# Molecular recognition of a pyridoxamine 5'-phosphate oxidase N-terminal domain

The target is a pyridoxamine 5'-phosphate oxidase N-terminal domain-containing protein from a Patescibacteria bacterium.

Target sequence: MNLSKQQQDTILRASSKALATYSDIHGLNVVPVSTINMVNHHVVLCNYFMNKTHENIVHDHHVALACWSDGCGIQMKGTAQYHESGDLFEHMREGVARIHPERTLRGIIVITVDHIFDISLPNGV

Starting minibinder: NLYKEVRSALQEIGDAIFMSNPYIDSKKAYKRLEKVIKKVKKAEKKGEDVKELKKAIEDFLDFISFFDSLDEEDKYYIEKNKKLLK

Folding the sequences together gives this model.
């Protein structure tokens, strides 16, 4: 789905981000997310150290992502694909290497958004 | 030295907009780069060879311009710094 400018800004500038995944192997798993980008209305996450999250996505593509700060937030639900190669992966790998050469990008998570929910507090409280 | 100042300024911009670090003020990071570019141009006027430094700045700004998610403020500051570099 196409995201509004406000939804994109909330995702990209959120101080808090959490990714939820599930599989029959590991059950529910929730991890914090640091690096997040947008390409053509797809959410792109970086995998530096994820194990259960990566394995969950391979077995069950359904994910939820919450992004919030200062009483404003969204929850999105969608499907994720995990990539360790391809043009987008290589671009993200090059960026990480330029900025933080001490990190290794293991893969990227590309989320197609199916549903968005506003989880903001009334009047930004 | 000037090389270290360029590297540090570019890394801060990369942390703000490529790595999505919400605790880094991207506007301040762009303004820091403006000051560093002015130092590079001052060194050039004194006859120093700054070709590699200018190329590094331009290549980095081109690289981070890839994302469709850059807002109009980011695009404005990136273009402003490219022009100042010339």
């Amino acid at each position: 789905m196409n995201l509004s400018k406000q939804q994109q800004d909330t995702i990209l500038r959120a101080s808090s981000k959490a990714l939820a995944t599930y599989s029959d192997i590991h059950g529910l798993n929730v991890v914090p997310v640091s690096t997040i980008n947008m390409v053509n209305h797809h959410v792109v996450l970086c995998n530096y150290f994820m194990n259960k999250t990566h394995e969950n996505i391979v077995h069950d593509h359904h994910v939820a992502l919450a992004c919030w700060s200062d009483g404003c937030g969204i929850q999105m639900k969608g499907t994720a694909q995990y990539h360790e190669s391809g043009d987008l992966f290589e671009h993200m790998r090059e960026g990480v290497a330029r900025i933080h050469p001490e990190r290794t990008l293991r893969g990227i998570i590309v989320i197609t958004v199916d549903h968005i929910f506003d989880i903001s507090l009334p009047n930004g409280v | 030295n000037l090389y270290k100042e360029v590297r540090s300024a570019l890394q801060e911009i990369g942390d703000a907009i490529f790595m999505s670090n919400p605790y880094i003020d991207s506007k301040k990071a762009y303004k820091r780069l403006e000051k560093v570019i002015k130092k590079v141009k001052k060194a050039e006027k004194k006859g120093e060879d700054v070709k590699e430094l200018k190329k590094a700045i331009e290549d980095f700004l081109d690289f981070i311009s890839f994302f469709d998610s850059l807002d109009e403020e980011d695009k404005y500051y990136i273009e402003k710094n490219k022009k100042l570099l010339k």

All structures and binding effects described here are computed, not measured.

## Along the target's His91–Ile99 helix

Candidate 1 changes the binder's Met19 to Gln and Phe63 to Gln, and the predicted call is much worse. In the starting design, Met19 rests on target Ile99 and His100, while Phe63 covers target His91, Glu94, Gly95 and Arg98. Both become polar at once, and no reliable complex emerges to show why binding suffers. The starting design remains the parent.

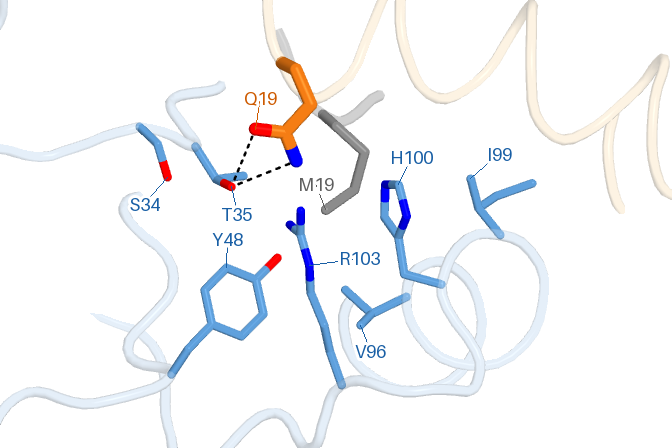
Met19 to Gln near target Thr35, Ile99 and His100, with the old side chain gray, the new one orange and target residues blue. Dashes in these pictures mark polar contacts in a single prediction; only those that persist from model to model count as bonds in the text.

Phe60 to Val with Phe66 to Met likely gives a better binder than the parent. On binder helix 3, Phe60 only grazes the target, whereas Val60 packs against target Arg98. Met66 keeps the ring's contacts with target Leu88 and His91 and adds Met92, perhaps because a flexible chain follows this surface more closely. The credit cannot be divided, and this candidate becomes the parent.

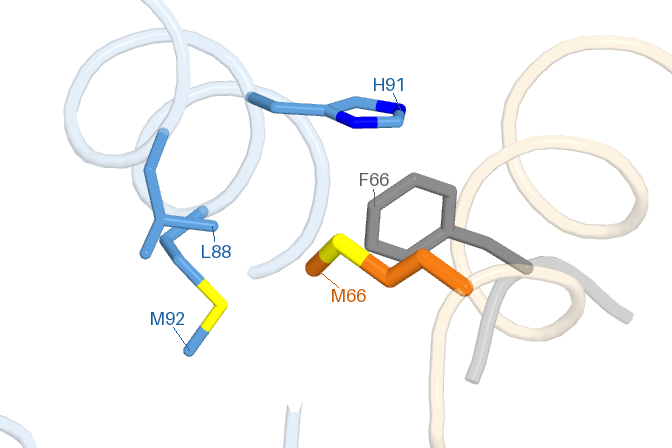
Phe66 to Met beside target Leu88, His91 and Met92.

Next come Phe63 to Trp and Ser69 to Trp: predicted binding worsens sharply. Trp63 retains the parent's packing on target His91, Met92, Gly95 and Ile99, and Trp69 exchanges a backbone hydrogen bond to target Lys5 for contacts with Leu12, Asn37 and Met38. However, binder Met66 loses target Leu88 and Met92, suggesting that the added bulk unseats helix 3.

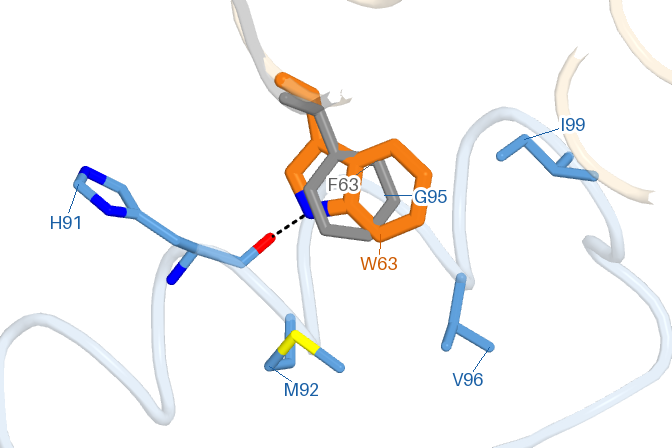
Phe63 to Trp among target His91, Met92, Gly95 and Ile99.

The predicted outcome of Val60 to Glu with Asp68 to Tyr is a large loss of binding. No dependable pose is found. The parent's Asp68, in the loop after helix 3, pairs backbones with target Met38 and hydrogen-bonds to the backbone of Asn40 and His41. Tyrosine probably cannot replace that compact carboxylate, though putting a charge at Val60's packing site may also cost.

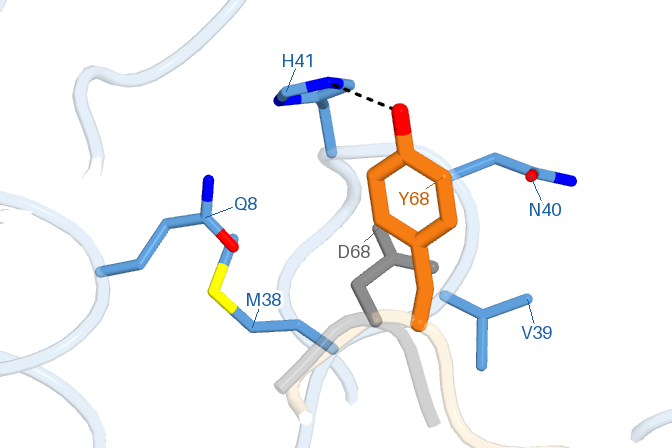
Asp68 to Tyr beside target Met38, Val39, Asn40 and His41.

For Ile17 to Thr with Phe63 to Tyr, the computed call is much worse. Binder position 17 keeps its backbone hydrogen bond to target Asn37. Tyr63 gains a hydrogen bond to target Glu94 but leaves His91, Met92 and Ile99, apparently a poor trade.

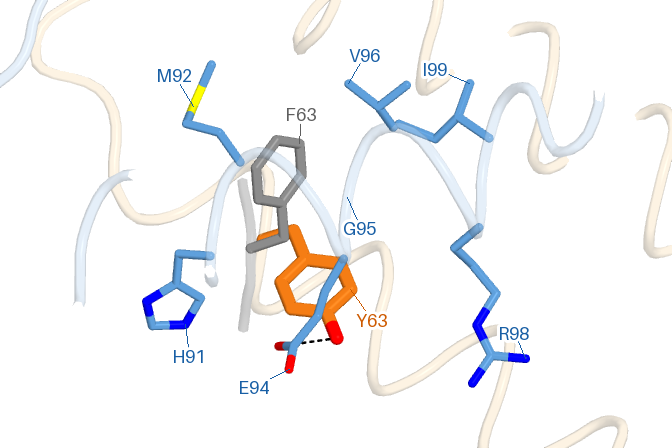
Phe63 to Tyr near target His91, Met92, Glu94 and Gly95.

Leu10 to Lys with Phe63 to His likely makes a far poorer binder than the parent. Leu10, on binder helix 1, hardly reaches target Ile99, and its replacement brings a positive charge near target Arg98. His63, like Tyr63, packs only against target Glu94 and Gly95. Both repulsion and lost packing could contribute.

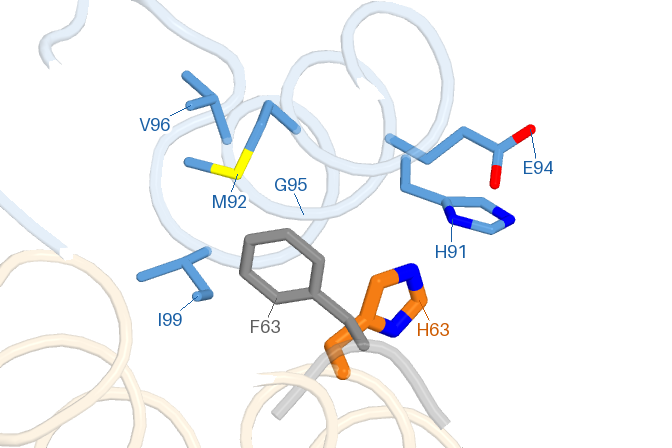
Phe63 to His near target Met92, Glu94, Gly95 and Ile99.

With Arg7 to Ile and Met66 to Tyr, modelled binding weakens greatly. The binder's Arg7 hydrogen-bonds to the backbone of target Arg98 and leans on Pro101, while Ile7 makes no lasting contact. Tyr66 touches target Val39, Leu88 and His91 but, like the original phenylalanine, misses Met92. Candidate 2 is still the parent.

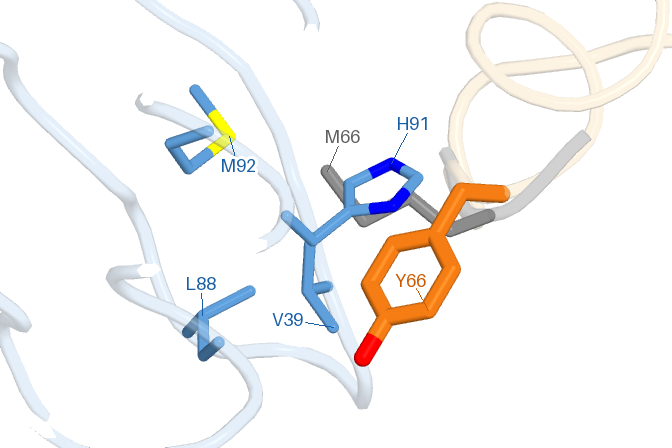
Met66 to Tyr among target Val39, Leu88, His91 and Met92.

## Beside the target's Thr35–Val39 segment

The outcome of Met19 to Gln alone is a predicted gain in binding. In this parent, Met19 at the end of helix 1 lies against target Thr35. Glutamine keeps that packing and adds a hydrogen bond, so its amide seems to suit this polar neighbour. Binder Met66 also picks up target Val39. The same mutation belonged to the first candidate, which shows how little a combined change says about its parts. Candidate 8 becomes the parent.

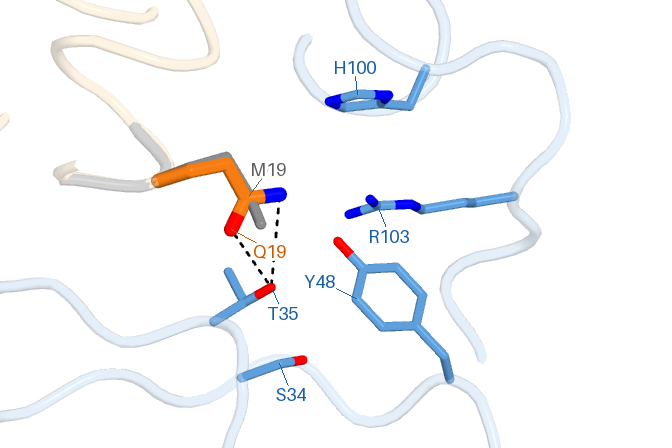
Met19 to Gln near target Ser34, Thr35 and His100.

For Phe67 to Leu, the predicted call is much worse. The binder's Phe67, in the loop after helix 3, bridges target Asn37 and Val39 on a strand and Met92 on a helix. Leucine yields no trustworthy pose, suggesting that hydrophobicity is insufficient without the ring's size and shape.

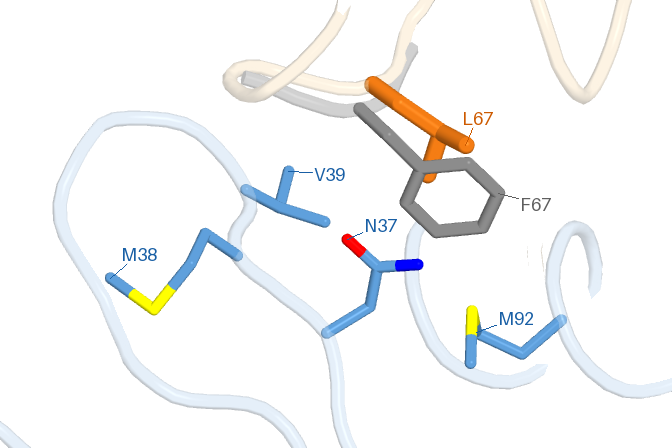
Phe67 to Leu, overlaid on the parent's pose, with target Asn37, Val39 and Met92.

Gln19 to Phe with Met66 to Phe is expected to bind far more poorly than the parent. Phe19 gives up the hydrogen bond to target Thr35 and packs instead on Val96, Ile99, His100 and Arg103. Phe66 loses target Val39 and Met92, and binder Ile17 loses its backbone bond to target Asn37. The new packing apparently cannot repay these losses along the strand and helix.

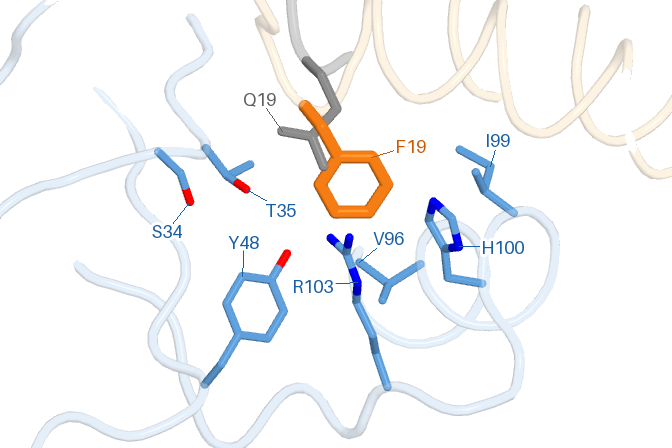
Gln19 to Phe among target Thr35, Val96, Ile99, His100 and Arg103.

## Around the target's Arg98

The next mutation is Leu10 to Ala: predicted binding falls steeply. Either residue only brushes target Ile99, so direct contact does not explain the result. Elsewhere, binder Glu52 loses its salt bridge to target Arg98, binder Val60 leaves that arginine, and binder Lys55 brings a like charge near it. Leu10 may support the binder's own helix packing and so position these residues.

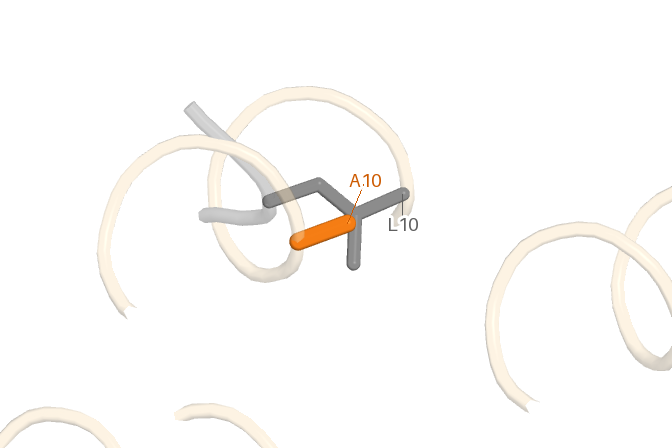
Leu10 to Ala in the binder, with no target residue near enough to be drawn.

The computed outcome of Glu52 to Asp with Lys55 to Arg is a loss of binding. On helix 3, the shorter Asp52 no longer forms the salt bridge to target Arg98. Arg55 places its positive charge close to that arginine, which Lys55 scarcely touches. Both changes plausibly spoil the charge match.

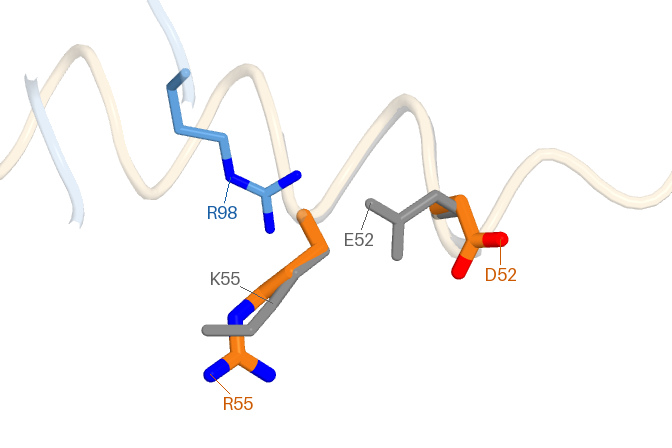
Glu52 to Asp and Lys55 to Arg beside target Arg98.

For Val60 to Ile with Asp62 to Arg, the modelled call is much worse. Ile60 packs on target Arg98 and Ile99 as valine does in this parent, and position 62 stays at the fringe near target His91. Binder Lys55 approaches target Arg98, and binder Gln19 loses packing on target Thr35, but these shifts hardly explain so large a drop. Candidate 8 remains the parent.

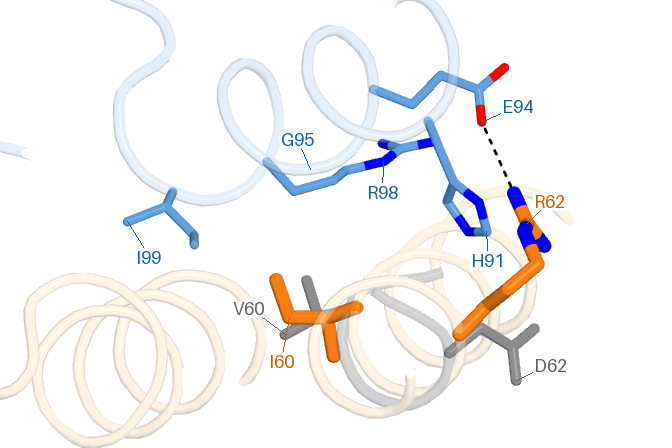
Val60 to Ile and Asp62 to Arg near target His91, Glu94, Arg98 and Ile99.

## Between the target's Asn37 and Met92

Ser20 to His with Phe63 to Gln likely gives a better binder than the parent. His20, in the loop after helix 1, keeps serine's contact with target Leu12 and adds hydrogen bonds to Asn37 and the Ile36 backbone. Gln63 lets go of target Ile99 but stays on His91, Met92 and Gly95 and hydrogen-bonds to the Met92 backbone. At target His100, binder Gln19 gains a hydrogen bond as binder Asp15 loses one.

The new polar contacts may explain the gain, though neither mutation is tested alone. Both glutamines of the first candidate are now present, so their value appears to depend on the surrounding residues. Candidate 14 becomes the parent.

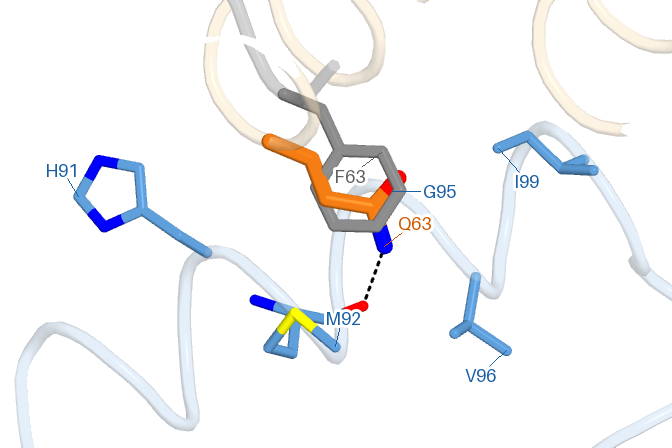
Phe63 to Gln beside target His91, Met92 and Gly95.

With Phe67 to Tyr, predicted binding worsens greatly. The ring that lies on target Asn37, Val39 and Met92 gains only a hydroxyl, yet no credible pose results. The site may lack room or a hydrogen-bond partner for that group.

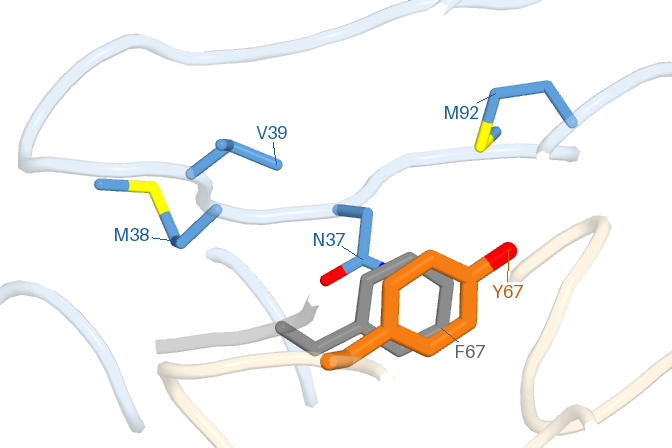
Phe67 to Tyr near target Asn37, Val39 and Met92.

The expected outcome of Asp62 to Glu with Phe67 to Tyr is a large loss of binding, again without a reliable complex. The binder's Asp62 only skims target His91. Tyr67 does comparable damage alone, so the glutamate offers no evident rescue.

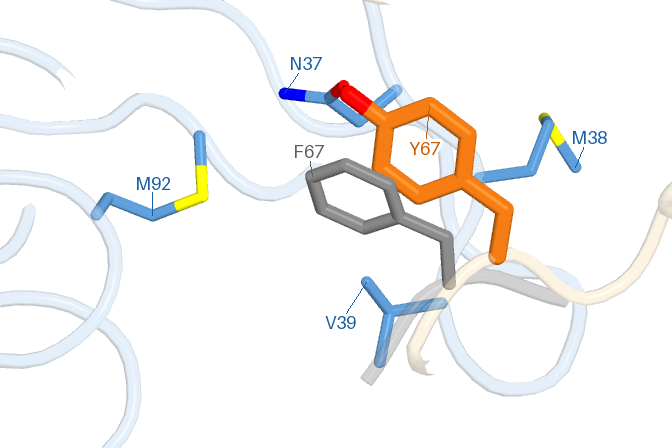
Phe67 to Tyr with target Asn37, Met38, Val39 and Met92.

For Met66 to Ile with Phe67 to Asp, the predicted call is much worse, and the pose is unresolved. In the parent, these neighbours both cover target Val39 and Met92. Isoleucine is branched and shorter than methionine, while aspartate puts a charge on a largely nonpolar patch. Either could disrupt the fit.

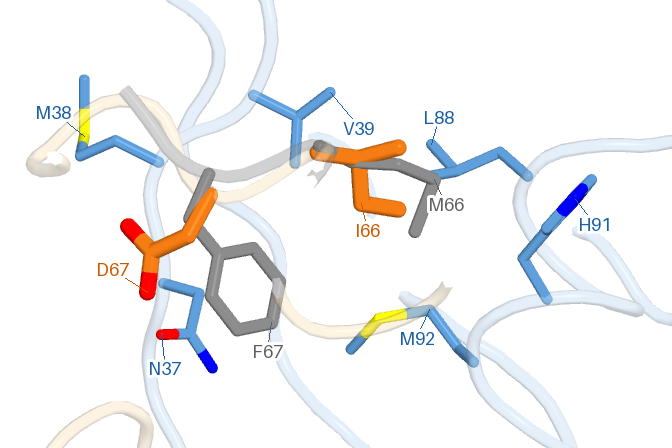
Met66 to Ile and Phe67 to Asp, overlaid on the parent's pose, with target Asn37, Val39, Leu88 and Met92.

Asp62 to Glu with Met66 to Phe likely makes a far poorer binder than the parent, with no convincing pose. Earlier rings at position 66 miss target Met92, which makes the loss of methionine the likelier cause, although a contribution from Glu62 is not excluded.

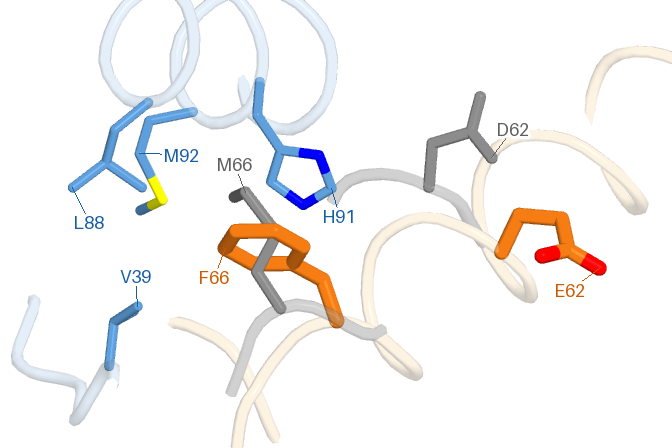
Met66 to Phe and Asp62 to Glu near target Val39, Leu88, His91 and Met92.

## The interface as a whole

The best design is candidate 14, which carries Met19 to Gln, Ser20 to His, Phe60 to Val, Phe63 to Gln and Phe66 to Met. It is predicted to bind far better than the starting design, with a confidently modelled interface.

Final sequence: NLYKEVRSALQEIGDAIFQHNPYIDSKKAYKRLEKVIKKVKKAEKKGEDVKELKKAIEDVLDQISMFDSLDEEDKYYIEKNKKLLK

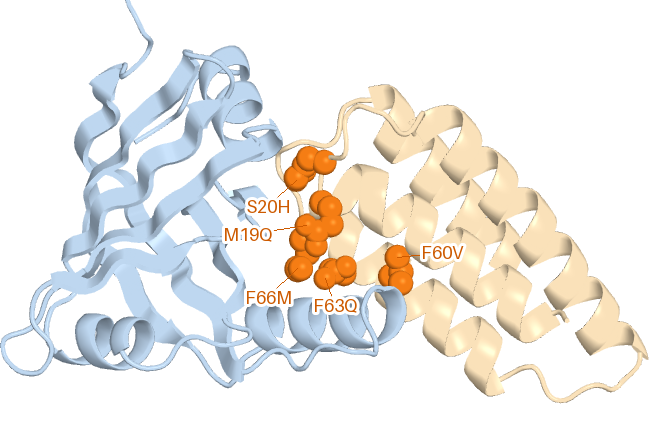
The final complex, with the target pale blue, the binder pale orange and side chains that differ from the start as orange spheres.

The predictions favor a hydrophobic centre around target Met92. Binder Phe18, never varied, packs there and on target Cys46, Val96 and Ile99. Position 67 is best served by phenylalanine, with leucine and tyrosine each disfavored alone. The better candidates carry flexible methionine at 66 and small valine at 60, although those changes are only tested in pairs.

Around this centre, the predictions favor hydrogen bonding: binder Gln19 to target Thr35 and His100, binder His20 to target Ile36 and Asn37, binder Gln63 to the target's Met92 backbone, and binder Asp68 to the backbone of target Asn40 and His41. Target Arg98 is best met by acidic side chains that reach it, as binder Glu52 and Asp59 do.

The changes to avoid, on these predictions, are shrinking the binder's Leu10, placing positive charge near target Arg98, putting rings at binder position 66, and using tryptophan, tyrosine or histidine at 63. Apart from Leu10, these warnings rest on paired mutations and are less certain.